A glutamate on one of the target's helices stood out at this site: in the starting model, the binder's CDR2 loop met it with packing, hydrogen bonds and a salt bridge. The target was a bacterial STAS domain-containing protein, possibly just one domain of it, and the binder was a nanobody (VHH).

Target sequence: MADFDLKVTENDGVILVTTNGYLNNYGGEQVASLCLQKISEGKRKFLLNLANTDMVNSIGVSILIEVIEELQGTSGTIAFCNLAPIVEKTFNIMGISKYAKIYANEEEAMAGLA

Starting nanobody: EVKLVESGGGLVQPGGSLRLSCAASGSISNILLMGWYRQTPGKQRDLVADIARSGYIIYGDSVKGRFTISRDNTKNTVYLQMNSLKPEDTAVYYCYGFISSRGSYWGQGTQVTVSS

Structure prediction before any mutation:
Amino acid sequence: MADFDLKVTENDGVILVTTNGYLNNYGGEQVASLCLQKISEGKRKFLLNLANTDMVNSIGVSILIEVIEELQGTSGTIAFCNLAPIVEKTFNIMGISKYAKIYANEEEAMAGLA
Amino acid sequence: EVKLVESGGGLVQPGGSLRLSCAASGSISNILLMGWYRQTPGKQRDLVADIARSGYIIYGDSVKGRFTISRDNTKNTVYLQMNSLKPEDTAVYYCYGFISSRGSYWGQGTQVTVSS
């Protein structure tokens, strides 16, 4: 079993999801479950901090795209921060930057989401 | 066309048990999440439990230890075993599905009433 977990906190109206581990199908499904729960609770601003995720695959990223599309249907927003170079490259290839902003760090991301 | 069909609701005494089931009909086999939310009048729908295709499970805090969710991917069916029911569990329970490339789907809701 690939190790993956996440922590969810809320700061200034933003749902901060901090991931740890390989963002594959299993990791993507965990993110989707928590994000969709928060969307059902009326939350609309999300930040994914990937500082401790140094590997993703196309299946995990595809699941993220599906969540982003669901959030856009509610006029919500999502951003990413602390992407390793290979992760950022994968996100760009798969088109995430069309849907979500990528920030260097959590501080810049929180300022941009305000 | 995708439909979520719920069954198993009803009236039960405090301390009792109920089992809900929900089947997804249609030619859909890629359901990422299936689960249950509940709603009382005047409140938002709250997560009761959901289960991912991979088996990852989330429970709402108020039901942990009392409710058990399970899923049969070959039948596209999700089950909720509700034990040690309390009056506070009284609500309309909605089946939920998040389907790849299609988004979120909701069942019609089934009433669960816990009353002496």
């Amino acid at each position: 079993m690939a190790d993956f977990d996440l922590k969810v906190t809320e700061n200034d109206g933003v749902i901060l999801v901090t991931t740890n581990g390989y963002l594959n199908n299993y990791g993507g499904e965990q993110v989707a479950s928590l994000c969709l729960q928060k969307i059902s609770e009326g939350k609309r601003k999300f930040l994914l901090n990937l500082a401790n995720t140094d590997m993703v695959n196309s299946i995990g990223v595809s699941i993220l795209i599906e969540v982003i599309e669901e959030l856009q249907g509610t006029s919500g927003t999502i951003a990413f921060c602390n992407l390793a170079p290979i992760v950022e490259k994968t996100f760009n290839i798969m088109g995430i930057s069309k849907y979500a902003k990528i920030y260097a760090n959590e501080e810049e991301a929180m300022a941009g989401l305000a | 066309e995708v439909k979520l069909v719920e069954s198993g609701g009803g009236l039960v005494q405090p301390g009792g048990s109920l089992r809900l089931s929900c089947a997804a009909s249609g030619s859909i086999s890629n359901i990422l999440l299936m689960g249950w939310y509940r709603q009382t009048p005047g409140k938002q729908r709250d997560l009761v439990a959901d289960i991912a295709r991979s088996g990852y499970i989330i429970y709402g805090d108020s039901v942990k230890g009392r409710f058990t969710i399970s899923r049969d991917n070959t039948k596209n069916t999700v089950y909720l075993q509700m034990n040690s029911l309390k009056p506070e569990d009284t609500a309309v329970y909605y089946c939920y599905g998040f389907i790849s490339s299609r988004g979120s789907y909701w069942g019609q809701g089934t009433q669960v009433t816990v009353s002496s």

Numbering runs sequentially along each chain, without an antibody scheme. That glutamate was the target's Glu29. Elsewhere, the binder's CDR3 faced the target's Leu36, Glu66 and Glu70, while its framework rested against the target's Gln37 and Ser40.

At each step, a script made one or two replacements in the incumbent, the best design so far. The structures were computed rather than measured, so every effect on binding is a prediction.

## Step 1: Leu33Arg

Leu33Arg, in CDR1, was predicted to diminish binding sharply. The leucine had packed against the target's Ser33, whereas the arginine variant could not be placed reliably on the target. Arginine might seem a natural partner for a site rich in glutamates, but its long, charged side chain probably fitted poorly where a compact hydrophobic one had been.

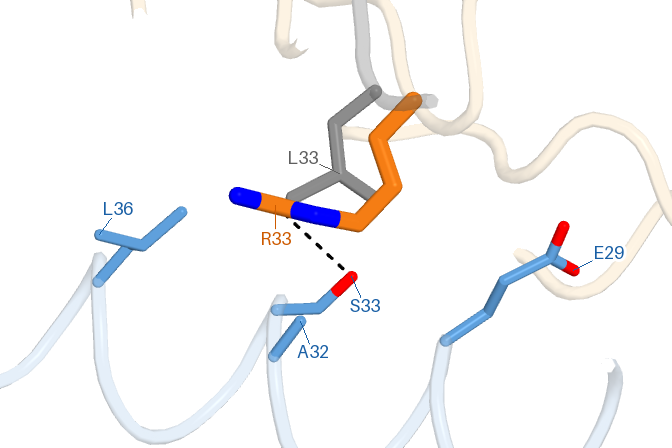
Leu33Arg, with the old side chain in gray, the new one in orange, and the target's Glu29, Ala32, Ser33 and Leu36 in blue. Each close-up shows one of several predicted models, with close polar atoms joined by dashes; some don't hold up in repeat predictions, and the text doesn't count them.

## Step 2: Gly103Asn

With Gly103Asn in CDR3, the modelled interaction got much weaker. The glycine had only grazed the target's Glu70, and no convincing complex formed without it. So slight a contact does not explain the loss. The loop may have needed glycine's small size or its freedom to adopt unusual backbone angles.

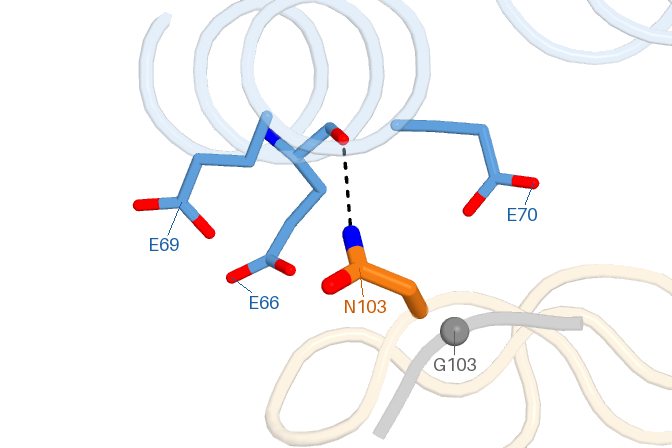
Gly103Asn beside the target's Glu66, Glu69 and Glu70.

## Step 3: Ser100Asp

The CDR3 replacement Ser100Asp was expected to reduce affinity greatly. Serine had made a hydrogen bond to the target's Glu66, and the variant had no dependable pose. Aspartate normally cannot donate a side-chain hydrogen bond, and its negative charge would likely repel the glutamate.

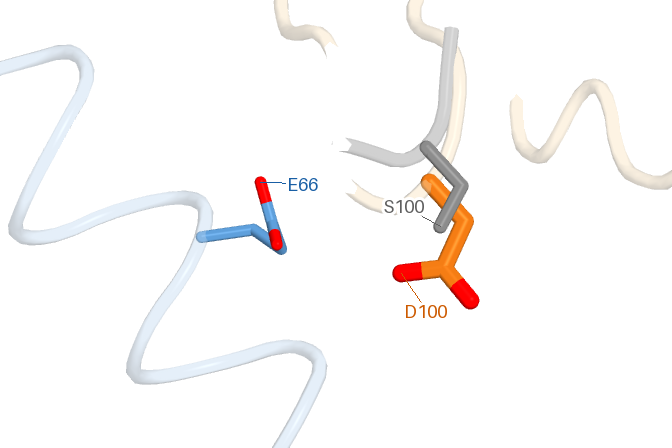
Ser100Asp with the target's Glu66.

## Step 4: Ala52Tyr and Ser104Lys

Ala52Tyr in CDR2 and Ser104Lys in CDR3 were together predicted to be severely damaging. The alanine had packed against the target's Glu29, and the serine had hydrogen-bonded to its Glu70. With both replaced, the binder's position became uncertain. A tyrosine ring could have crowded a space suited to a methyl group, but this step could not separate the two effects.

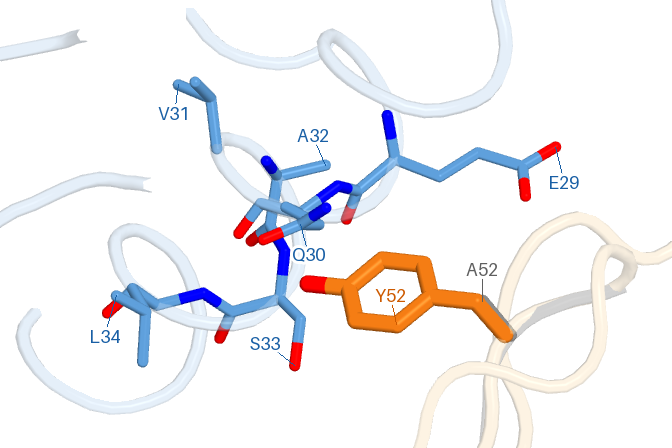
Ala52Tyr laid onto the earlier design's pose, with the target's Glu29, Gln30, Val31, Ala32, Ser33 and Leu34.

## Step 5: Ile58Phe

Ile58Phe, in CDR2, was predicted to boost binding substantially, and this variant became the incumbent. Isoleucine had packed against the target's Ser33, while phenylalanine lightly touched both Ser33 and Gln37. Elsewhere, the binder's framework Gln44 gained packing against the target's Glu41. The target's Glu29 lost its salt bridge to the binder's Arg53 and its hydrogen bond to the backbone of Ser54.

The ring's own faint contacts hardly account for the gain. It may have settled the nanobody a little differently along the helix, in a fit worth more than the polar contacts it gave up.

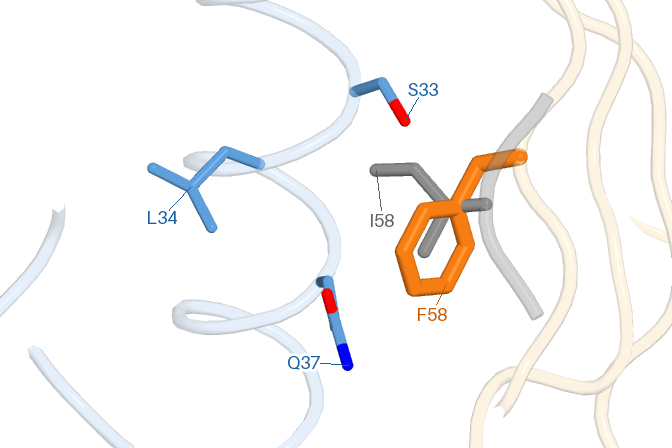
Ile58Phe alongside the target's Ser33, Leu34 and Gln37.

## Step 6: Ser54Leu

Made on the Phe58 incumbent, Ser54Leu in CDR2 was expected to reduce affinity steeply. The serine had hydrogen-bonded to the target's Glu29, and the leucine variant found no clear way to dock. Leucine has no hydroxyl to offer a carboxylate and takes up more room, either of which could explain the result.

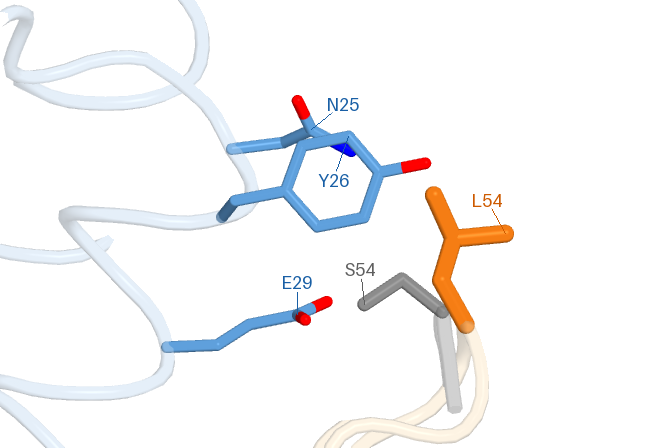
Ser54Leu superimposed on the earlier design's pose, near the target's Asn25, Tyr26 and Glu29.

## Step 7: Tyr56Gln and Gly103Arg

When Tyr56Gln in CDR2 was paired with Gly103Arg in CDR3, the modelled interaction got far weaker. The tyrosine had lain against the target's Gln30 and the glycine had brushed its Glu70, but the new complex was too uncertain to interpret. Losing the aromatic surface may have mattered, although step 2 suggested that replacing Gly103 could be enough by itself.

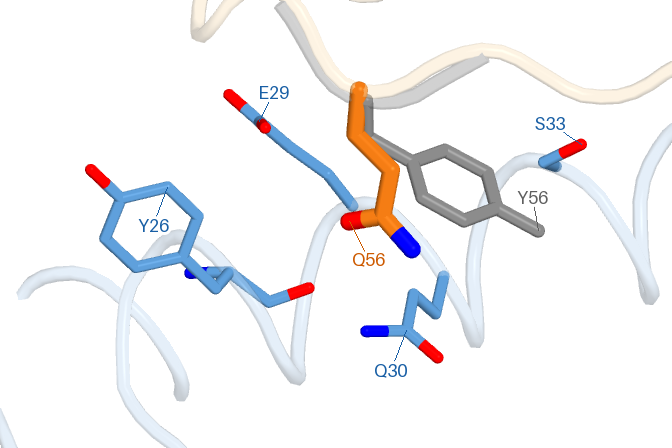
Tyr56Gln laid onto the earlier design's pose, with the target's Tyr26, Glu29, Gln30 and Ser33.

## Step 8: Met34Phe and Ser101Gly

Met34Phe in CDR1 and Ser101Gly in CDR3 were jointly predicted to be advantageous, and both were carried forward with Phe58. Binder position 34 made no consistent contact with the target before or after. Position 101 kept its backbone hydrogen bond to the target's Glu66, a bond that needs no side chain.

The contacts therefore left the gain unexplained. Phenylalanine might have altered the nanobody's internal packing, or glycine might have eased the loop's shape, but neither was tested alone.

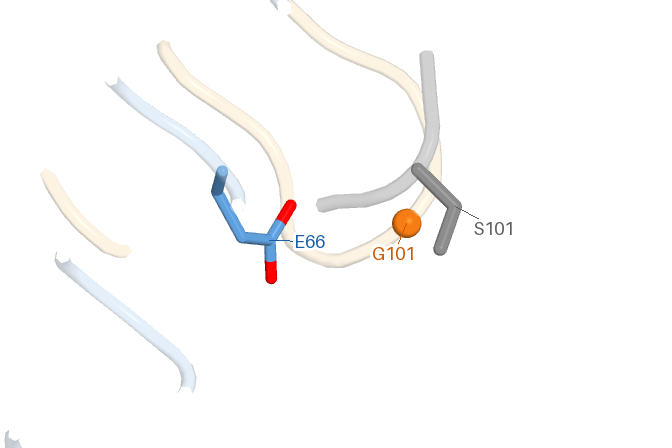
Ser101Gly next to the target's Glu66.

## Step 9: Ser54Ile

In CDR2, Ser54Ile was predicted to diminish binding heavily. The incumbent's serine had packed against the target's Tyr26 and hydrogen-bonded to Glu29. Isoleucine instead lay against the target's Gln30, with the binder in a different pose. As with leucine, a larger hydrophobic side chain seemed unable to stand in for the small hydrogen-bond donor.

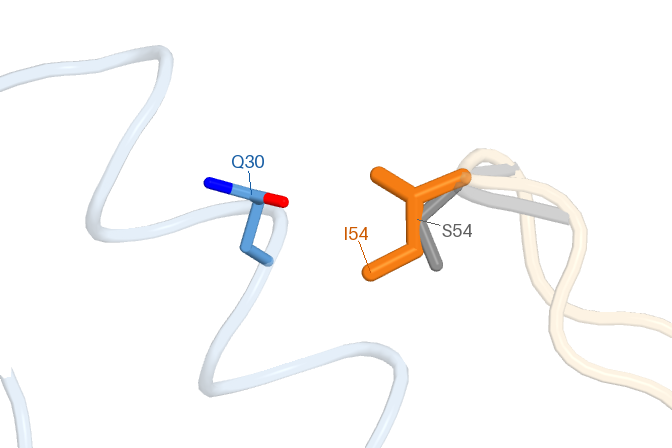
Ser54Ile and the target's Gln30, with the old binder laid onto the new pose.

## Step 10: Gly101Asn and Ser104Lys

The CDR3 pair Gly101Asn and Ser104Lys was expected to reduce affinity. Asparagine preserved the backbone hydrogen bond to the target's Glu66, while lysine traded serine's hydrogen bond to the target's Glu70 for packing and a salt bridge.

A surface salt bridge does not always repay the cost of shedding water and restraining a long side chain, though losing the glycine could equally have been responsible. The setback was milder than in step 4, which hinted that Ala52Tyr had contributed there, albeit on a different incumbent.

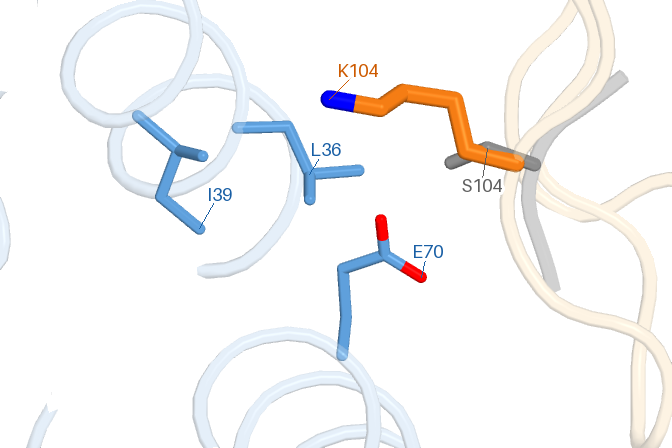
Ser104Lys with the target's Leu36, Ile39 and Glu70.

## Step 11: Tyr56Asp and Gly103Tyr

Combining Tyr56Asp in CDR2 with Gly103Tyr in CDR3 was predicted to be highly damaging. The incumbent had rested Tyr56 on the target's Gln30, with Gly103 just reaching its Glu70, and the variant gave no trustworthy arrangement. Aspartate would bring negative charge near the target's Glu29, while tyrosine would add bulk where asparagine had already fared badly. Either could have been the cause.

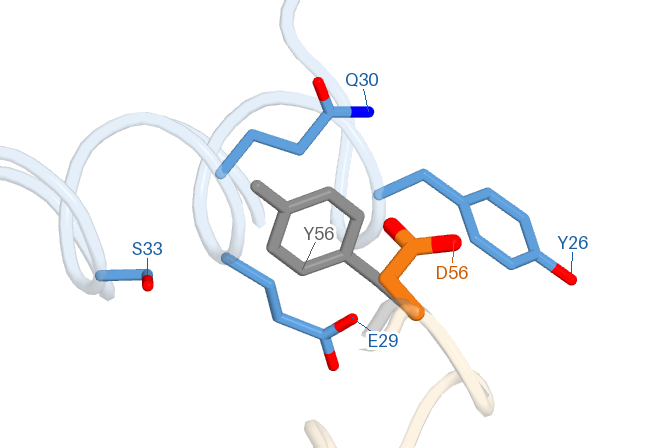
Tyr56Asp overlaid on the earlier design's pose, beside the target's Tyr26, Glu29, Gln30 and Ser33.

## Step 12: Asp50Phe

After Asp50Phe in CDR2, the modelled interaction got weaker. Aspartate had hydrogen-bonded to the target's Ser33, and phenylalanine packed against Ser33 and Leu36 instead. The added hydrophobic contact apparently did not make up for covering a hydroxyl while removing its partner.

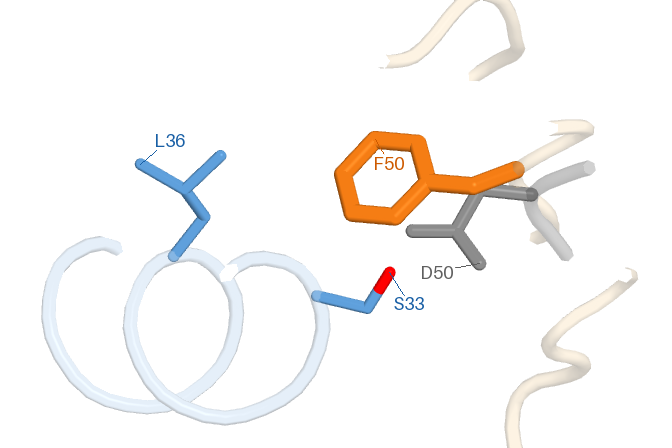
Asp50Phe beside the target's Ser33 and Leu36.

## Step 13: Ser54Lys and Tyr96Trp

Ser54Lys in CDR2, together with Tyr96Trp in CDR3, was expected to reduce affinity drastically. The serine had engaged the target's Tyr26 and Glu29, and the tyrosine had skimmed its Leu36. No reliable pose emerged for the variant. Lysine could in principle pair with Glu29, but the result matched those of the other large residues at position 54. The bulkier tryptophan may also have played a part.

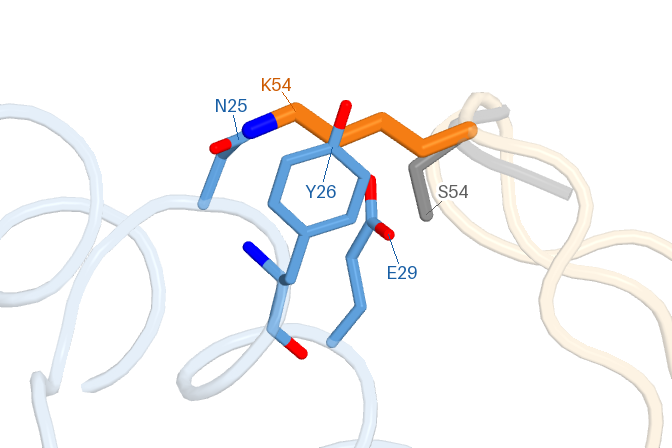
Ser54Lys laid onto the earlier design's pose, with the target's Asn25, Tyr26 and Glu29.

## Step 14: Ala52Ser and Tyr56Asp

Two CDR2 replacements, Ala52Ser and Tyr56Asp, were predicted to diminish binding greatly. The original residues had packed against the target's Glu29 and Gln30, respectively, and the variant could not be positioned with any certainty. Gly103 was intact this time, so the loss traced to CDR2. Exchanging an aromatic ring for an acid near Glu29 seemed the likelier cause, but the serine could not be cleared.

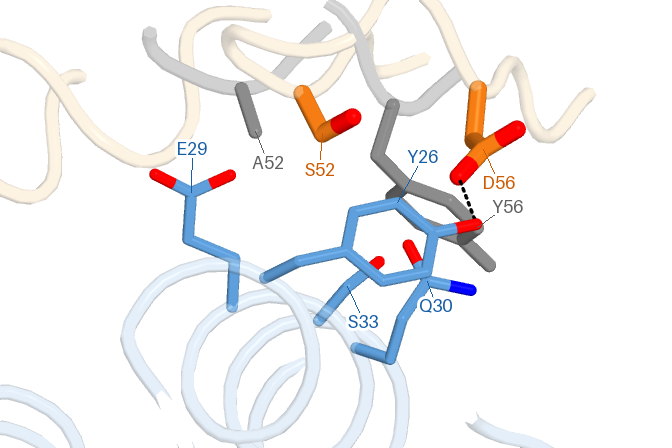
Tyr56Asp and Ala52Ser with the target's Tyr26, Glu29, Gln30 and Ser33.

## Step 15: Ser104Ile

Ser104Ile, in CDR3, was predicted to be damaging. Serine's hydrogen bond to the target's Glu70 gave way to packing against Leu36 and Glu70. The binder's Phe98 also changed partners, gaining the target's Ala32 and losing Glu70. Taken with the lysine variants, this suggested that a small hydroxyl suited the position, perhaps partly because it left Phe98 undisturbed.

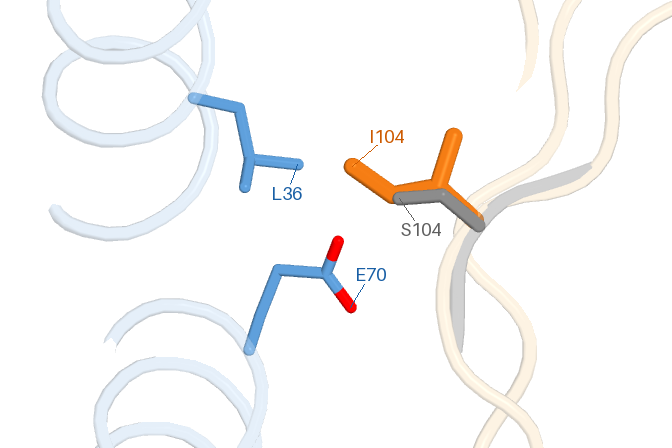
Ser104Ile near the target's Leu36 and Glu70.

## Step 16: Phe98Asn

With Phe98Asn in CDR3, the modelled interaction became much weaker. The ring had packed against the target's Leu36, Glu66, Val67 and Glu70, and without it no credible complex appeared. A short, polar asparagine probably could not cover the hydrophobic patch formed by the leucine, the valine and the glutamates' carbon stems.

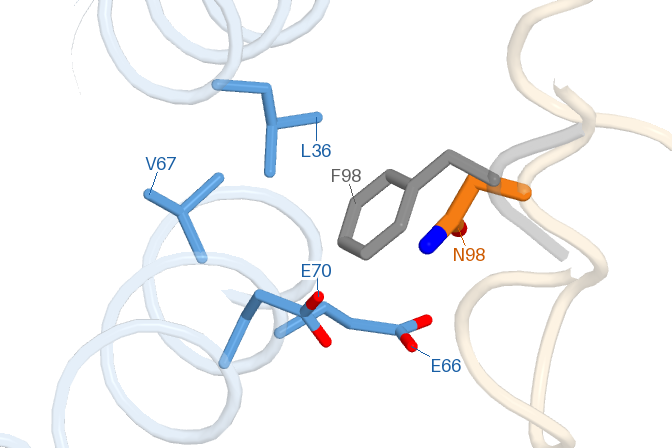
Phe98Asn superimposed on the earlier design's pose, with the target's Leu36, Glu66, Val67 and Glu70.

## Step 17: Leu32Ile

The CDR1 replacement Leu32Ile was expected to enhance affinity, and it was kept. Leucine had made glancing contact with the target's Ile63 and Glu66. Isoleucine retained those touches and also just reached the target's Glu29. Moving the side chain's branch closer to the backbone may have refined the local fit, though such light contacts offered little explanation.

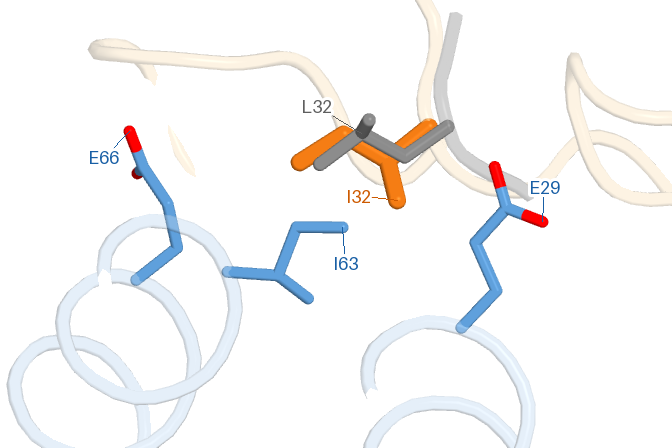
Leu32Ile with the target's Glu29, Ile63 and Glu66.

## What this target wanted

The best design overall carried Leu32Ile, Met34Phe, Ile58Phe and Ser101Gly. It was predicted to bind far more strongly than the starting nanobody, and its interface was modelled with confidence.

Final nanobody: EVKLVESGGGLVQPGGSLRLSCAASGSISNIILFGWYRQTPGKQRDLVADIARSGYIFYGDSVKGRFTISRDNTKNTVYLQMNSLKPEDTAVYYCYGFISGRGSYWGQGTQVTVSS

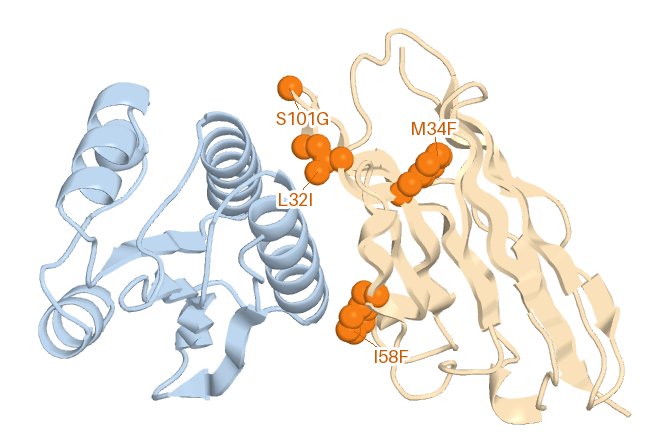
The whole final complex, with the target in pale blue, the binder in pale orange and the side chains that differ from the start as orange spheres.

The predictions favored small hydrogen-bond donors opposite the target's glutamates: the binder's Ser54 for Glu29, Ser100 and the Gly101 backbone for Glu66, and Ser104 for Glu70. They also preferred a polar partner for the target's Ser33, supplied by the binder's Asp50.

Around those bonds, they favored hydrophobic packing in specific places. The binder's aromatic Phe98 covered the target's Leu36 and Val67, its Leu33 sat against Ala32 and Ser33, and its Phe58 ended up resting on Gln37. The binder's small Ala52 and aromatic Tyr56 looked worth keeping, though neither was replaced alone. Framework residues Tyr37, Gln44 and Leu47 extended the interface to the target's Ser40, Glu41 and Gln37, but were never varied.

The predictions argued against bulk at binder positions 54, 103 and 104, an acid facing the target's Glu66, and trading hydrogen bonds for hydrophobic contact. Despite the site's acidity, no variant that added lysine or arginine came out ahead. The predicted gains came from modest changes in side-chain shape and size that left the hydrogen bonds of Asp50, Ser54, Ser100 and Ser104, and the packing of Phe98, in place.